# Exploring a minibinder against RimP

The target is ribosome maturation factor RimP from Leptonema, possibly a single domain of it.

Target sequence: MEFALLKDIARRALSADADLFDLHLKRVRNGYHIQIELDGLKDPSGSVSLDECERFSKAFIELLDQAIGQEGLPDDLDAENYSLEVSSAGAERELRIPAEFERFRGRPLKIRYRTDEDKIHVGHGIFDGVDGTKIRFLGFVPRAPKKGRVRAPEPFVLELDRIEKVNLYLDV

Starting 79-residue binder: DDDDDREPAYISPTLRIDRPSGGPDVELRIYFREEDDDGRGRELRFVPKEMESDTFDDLHDFYQEVVDAQRRRRRRRRR

Co-folded model of the target and the binder:
């Protein structure tokens, strides 16, 4: 199902402090469900406030209702048969790499990567910089042990083309 | 120092509107730090009483109280 017009409508509804993270359109029993995830550009975790969810939702609904009937929307979508859900991308949102590493400097990350043996590993680290194609991370210990020693986190380096996925890591 | 381990680590609203007249409903995604979690918090989905309100002002006030409570706990921990 093509989403180009829906994405355009969502982008026109954005404030200067938000970006579109993701958009999903699902057919449901009596209509459609539209799920929109926003990226709060000034928030340390990319979260959006309830005010922004409210403002965006009103703007999006107005624009979508004006576009109903146009090519690029389902023929049977109308102003009375859809639900809209607006939120952030979540506590452990995926980063677009390498572009978003600098934005989230200092934040704990979960890093999925391939080793030289082509095996998948998951590591935890904090972005520390880029040297050409190499990404530097400080290590961290996800939780302090109850009686544990605090060990200095060990830094590590990964080639960018071996990194498959990076998420914010909620260290709770 | 006992209250610090109970502070929410992450709060995010989700706003849902069902056309033509359902909603707005608000759900808060809240994570808490737990001593025995394997690095994952406990997610709570919370539907405030005021989500049945016809006005966004009531929903906004509830959300703001939750955010303000988090800020008061952070200020008590600052040195």
């Amino acid at each position: 199902m093509e989403f180009a017009l829906l994405k355009d409508i969502a982008r026109r509804a954005l404030s200067a402090d938000a970006d579109l993270f993701d958009l999903h359109l699902k057919r449901v029993r009596n209509g459609y469900h539209i799920q929109i995830e926003l990226d709060g550009l000034k928030d340390p975790s990319g979260s959006v406030s309830l005010d922004e969810c409210e403002r965006f939702s009103k703007a999006f609904i107005e624009l979508l209702d004006q576009a109903i009937g146009q090519e690029g929307l389902p023929d049977d979508l109308d102003a009375e048969n859809y639900s809209l859900e607006v939120s952030s991308a979540g506590a452990e949102r995926e980063l677009r790499i390498p572009a978003e590493f600098e934005r989230f400097r200092g934040r704990p990350l979960k890093i999925r990567y391939r080793t030289d043996e082509d095996k998948i590993h998951v590591g935890h680290g904090i972005f520390d910089g880029v040297d050409g194609t190499k990404i530097r991370f400080l290590g961290f210990v996800p939780r302090a042990p109850k009686k544990g020693r605090v060990r200095a986190p060990e830094p590590f380096v990964l080639e960018l083309d071996r990194i498959e996925k990076v998420n914010l890591y909620l260290d709770v | 120092d006992d209250d610090d381990d109970r502070e929410p680590a992450y709060i995010s609203p989700t706003l849902r509107i069902d056309r033509p007249s359902g909603g707005p409903d608000v759900e808060l995604r809240i994570y808490f730090r737990e001593e025995d979690d394997d690095g994952r918090g406990r997610e709570l989905r919370f539907v405030p009483k005021e989500m049945e309100s016809d006005t966004f002002d009531d929903l906004h006030d509830f959300y703001q109280e939750v955010v303000d409570a988090q800020r008061r706990r952070r200020r008590r921990r600052r040195r």

The site centers on a target strand running from Y82 to S88, flanked by a helix bearing L50, E54, I61 and D65. The binder's first strand pairs with the target strand, while its helix faces the target helix. Every structure and binding effect described here is predicted by computation rather than measured.

## L15Y/R19Y

What happens with tyrosine at binder positions 15 and 19? Predicted affinity falls, and the mutant has no reliable pose. L15 originally rests against target C53 and E54, while R19 forms a salt bridge with target D65. Tyrosine could crowd the first spot and lacks the charge for the second, but the two effects cannot be separated.

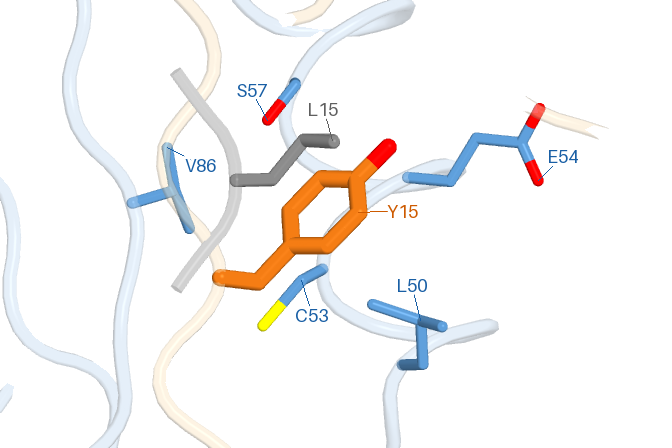
L15Y beside target C53, E54 and V86, with the old side chain gray, the new one orange and target residues blue. In every panel, a dashed line is a polar contact in that particular model; the description keeps to bonds found in a majority of the models.

## I17M/F56Y

How do methionine at 17 and tyrosine at 56 fare? Predicted binding is essentially unchanged, so the starting design remains the current lead. Binder M17 keeps isoleucine's contact with target I61 and backbone pairing with L84, and also reaches S57. Binder Y56 hydrogen-bonds to target E54 but gives up phenylalanine's contact with K58.

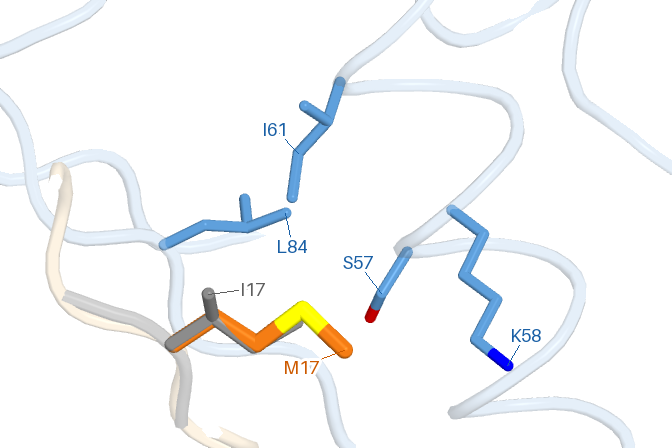
I17M with target S57, I61 and L84.

## D18R/F32M

What does D18R do alongside F32M? Computed binding goes down sharply, leaving no dependable pose. Binder D18 only grazes target Y82 and S83, and F32 has no consistent target contact. The contacts do not explain the loss, though the binder's own fold might be disturbed.

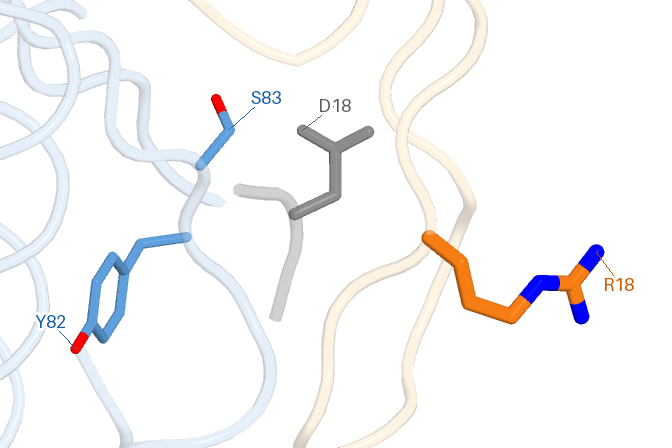
D18R overlaid on the lead's pose, near target Y82 and S83.

## R19Q

How does glutamine compare with arginine at 19? Predicted affinity decreases, and the pose becomes uncertain. Besides pairing with target D65, binder R19 hydrogen-bonds to Y82 and the backbone of A79, and lies against I61 and E80. Shorter, neutral glutamine probably cannot maintain this network.

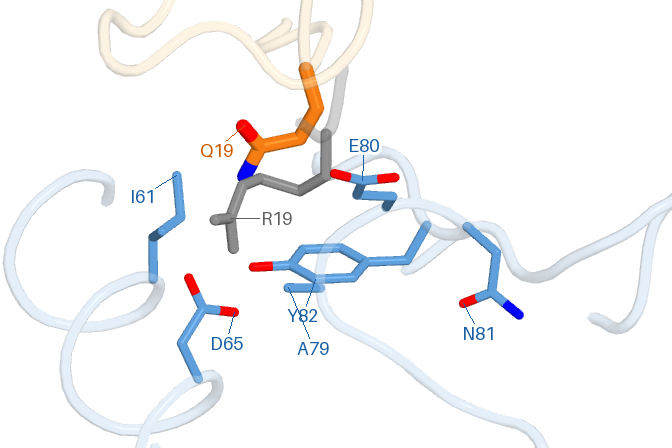
R19Q among target I61, D65, A79 and Y82.

## Y63Q

What follows from glutamine at 63 in the binder's helix? Predicted binding is greatly reduced, with no trustworthy pose. Binder Y63 leans on target L50, and a flexible polar side chain is likely a poor substitute for a broad ring against leucine.

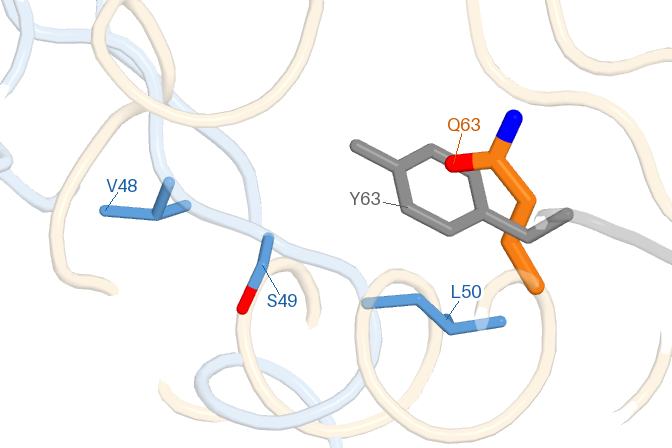
Y63Q overlaid on the lead's pose, near target S49 and L50.

## P13F/F56Q

What comes of phenylalanine at 13 and glutamine at 56? The pair is predicted to weaken binding severely, and no clear pose emerges. Binder P13 sits against target S49 and L50, where a large ring may not fit. Glutamine also replaces the ring that meets target E54 and K58, so either mutation could be responsible.

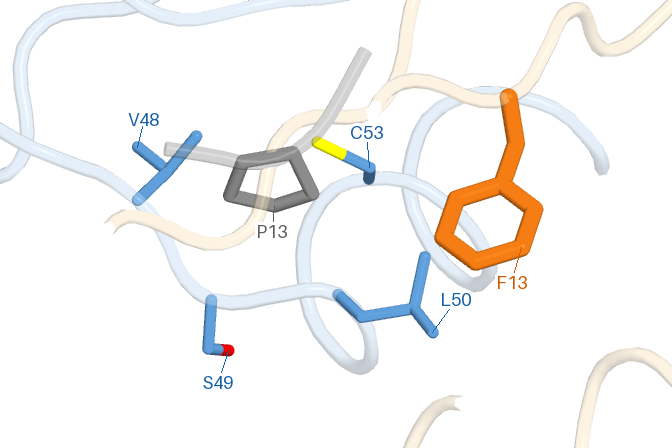
P13F overlaid on the lead's pose, near target S49, L50 and C53.

## Y63V

How does valine do at 63? Predicted affinity falls, and the pose is unresolved. Valine is hydrophobic but short, and may not reach target L50 as tyrosine does. Together with Y63Q, this suggests that the position benefits from tyrosine's large ring.

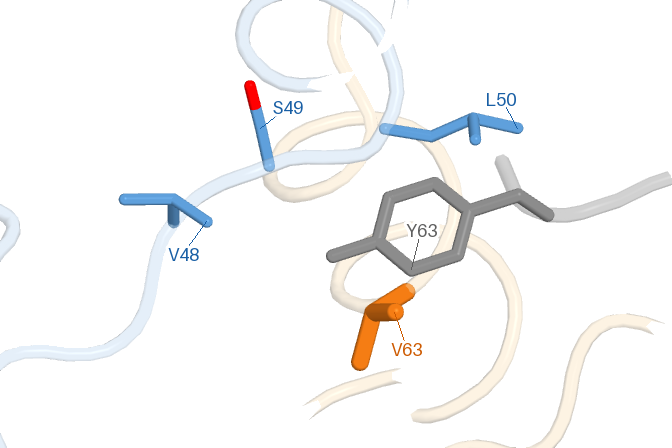
Y63V overlaid on the lead's pose, near target S49 and L50.

## A9M/S12Y/R33L

What is the effect of these three mutations? Predicted affinity rises, and this mutant becomes the current lead. Binder S12 hydrogen-bonds to target S88, whereas Y12 bonds to S45 and spreads across S47, G90 and A91. Binder M9 has no stable target contact, and L33 only brushes target V172, which arginine rested on. The broader coverage by tyrosine may help, but the pose also shifts and no mutation is tested alone.

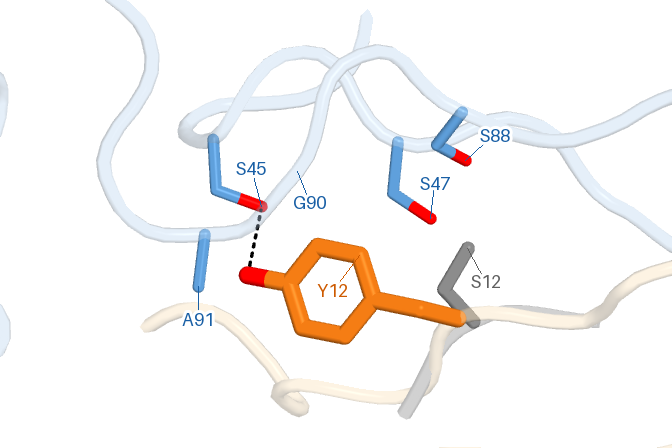
S12Y with target S45, S47, G90 and A91.

## R16Q/L59F

What do glutamine at 16 and phenylalanine at 59 bring? Computed binding goes down. Binder R16's hydrogen bond to target S83 gives way to glancing contacts with H33, L84 and E85, and binder Y12 loses its bond to target S45. Like leucine, F59 hardly meets target L50. The lost polar contacts are a plausible cause.

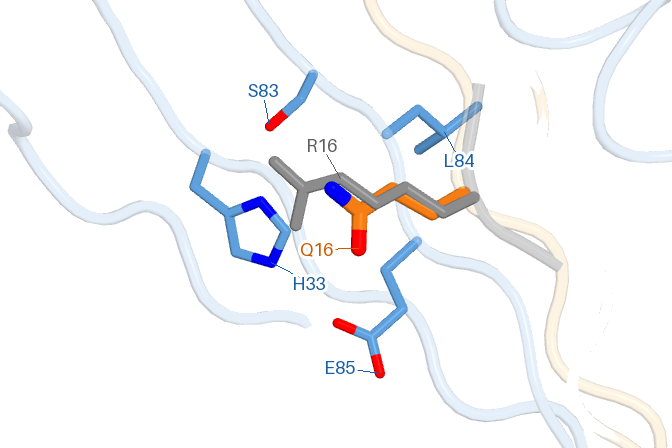
R16Q with target H33, S83, L84 and E85.

## L28R/H60V/Y63F

How does the binder respond to changes at 28, 60 and 63? Predicted affinity decreases steeply, with no settled pose. All three original residues touch target L50, and binder H60 also hydrogen-bonds to target D51 and E54. Arginine brings charge to a hydrophobic patch, valine cannot make those bonds, and phenylalanine lacks tyrosine's hydroxyl. Any of these could contribute.

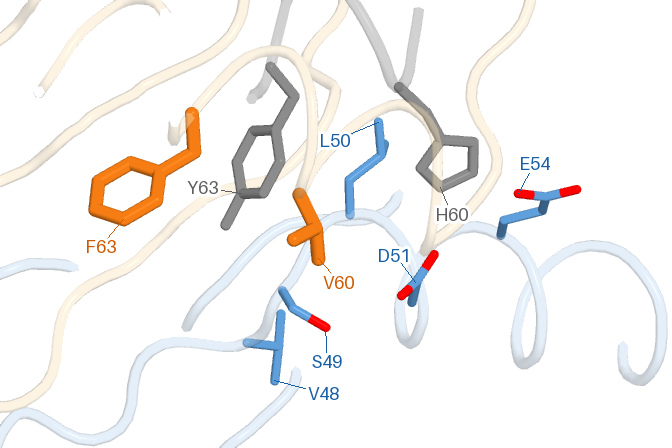
H60V and Y63F overlaid on the lead's pose, near target L50, D51 and E54.

## R42Q/L59D

What about glutamine at 42 with aspartate at 59? Predicted binding is much reduced, and the mutant cannot be placed reliably. Binder R42 just skims target A144, as L59 does target L50, so direct contacts explain little. Aspartate might destabilize the binder's helix or put charge somewhere poorly solvated.

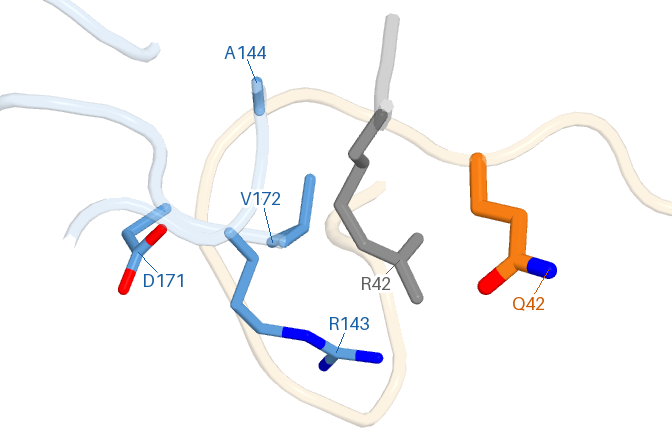
R42Q overlaid on the lead's pose, near target R143 and A144.

## Y12L/T14Y/F56K

Where do these mutations leave the design? Predicted affinity falls a long way, without a convincing pose. Leucine cannot make binder Y12's hydrogen bond to target S45, and tyrosine may be too bulky where T14 meets target E85 and S87. Lysine at 56 would put positive charge near target K58, though also near acidic E54. Their separate effects are unknown.

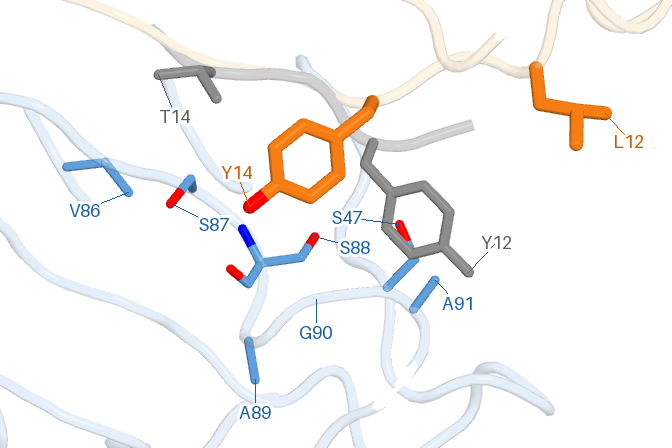
T14Y and Y12L overlaid on the lead's pose, near target S47, S87 and A91.

## T14S/F56M

What results from serine at 14 and methionine at 56? Predicted affinity increases, and both are carried forward. Binder S14 keeps threonine's contact with target S87 and now hydrogen-bonds to E85. Binder M56 stays on target E54 but leaves K58. Binder P13 also gains a backbone bond to target S88, while Y12 loses its bond to S45. Better strand pairing may underlie the gain, which cannot be assigned to either mutation.

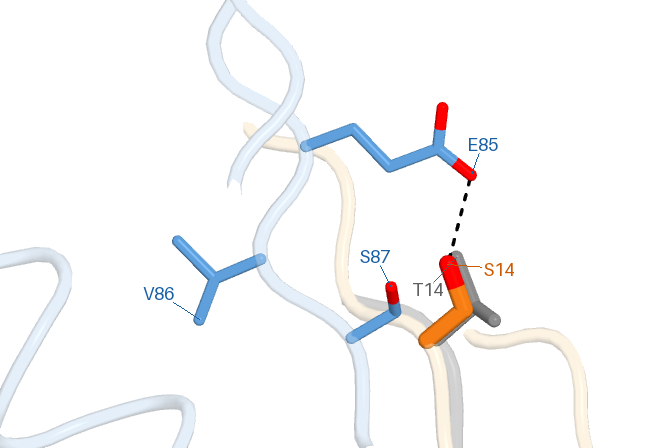
T14S with target E85, V86 and S87.

## P20R

What does arginine do in place of proline at 20? Computed binding goes up, making this mutant the current lead. Proline touches target E80, whereas arginine lies along N81 and Y82, and binder D18 now settles against target S83. No new salt bridge appears, so the benefit may come from a longer side chain or a freer backbone.

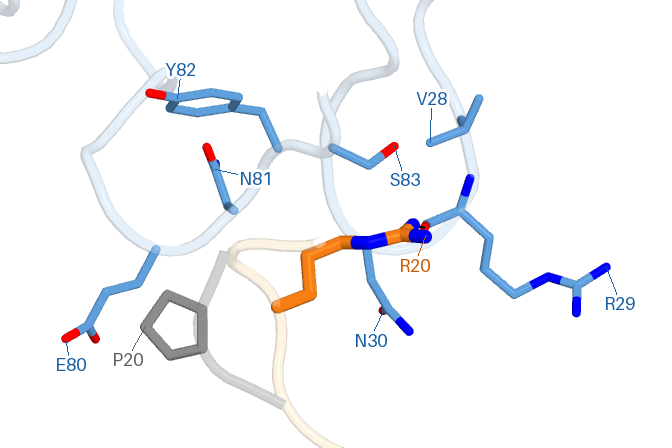
P20R with target E80, N81 and Y82.

## P13L/F46L

How does leucine perform at 13 and 46? Predicted binding is improved, and both mutations are kept. Binder L13 retains proline's contacts with target S49 and L50, trades V48 for C53, and adds a backbone hydrogen bond to S88. Unlike proline, leucine has a backbone NH to donate, which may help the pairing. Binder L46 keeps phenylalanine's contact with target L170 but loses A91, and its share of the gain is unknown.

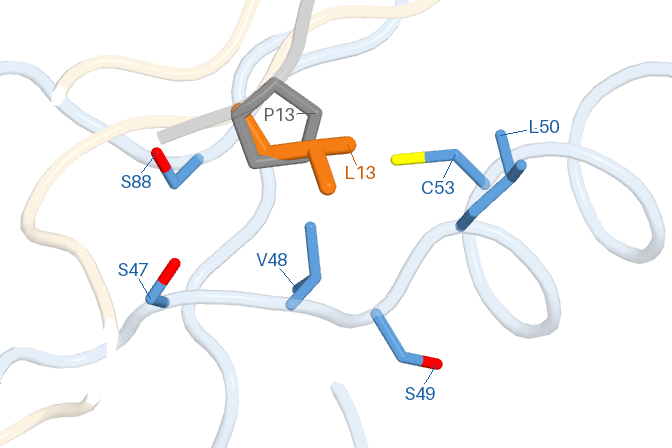
P13L with target S49, L50, C53 and S88.

## What the target wants

The best design carries A9M/S12Y/P13L/T14S/P20R/R33L/F46L/F56M. Its predicted binding is far stronger than the starting design's, and its interface is modelled with confidence.

Final sequence: DDDDDREPMYIYLSLRIDRRSGGPDVELRIYFLEEDDDGRGRELRLVPKEMESDTMDDLHDFYQEVVDAQRRRRRRRRR

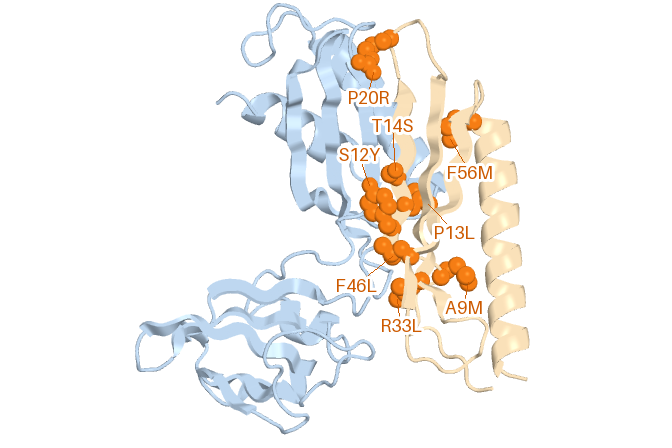
The final complex, with the target pale blue, the binder pale orange and the changed side chains as orange spheres.

The predictions favor a binder strand whose positions 13, 15, 17 and 19 pair with the backbone of target S88, V86, L84 and Y82. Aliphatic side chains suit 13, 15 and 17, facing the target helix, and small polar serine suits 14, beside target E85. Arginine is favored at 19, for target D65, and at 20, along target N81 and Y82.

Around target L50, the favored binder residues are L28, M56, H60 and Y63, with H60 also bonding to target E54. Binder L33 and L46 cover target L170.

The clearest things to avoid are glutamine at 19 and glutamine or valine at 63. Aromatic rings at 13 to 15 and charges at 28, 56 or 59 also accompany weaker predicted binding, though only in combination with other mutations.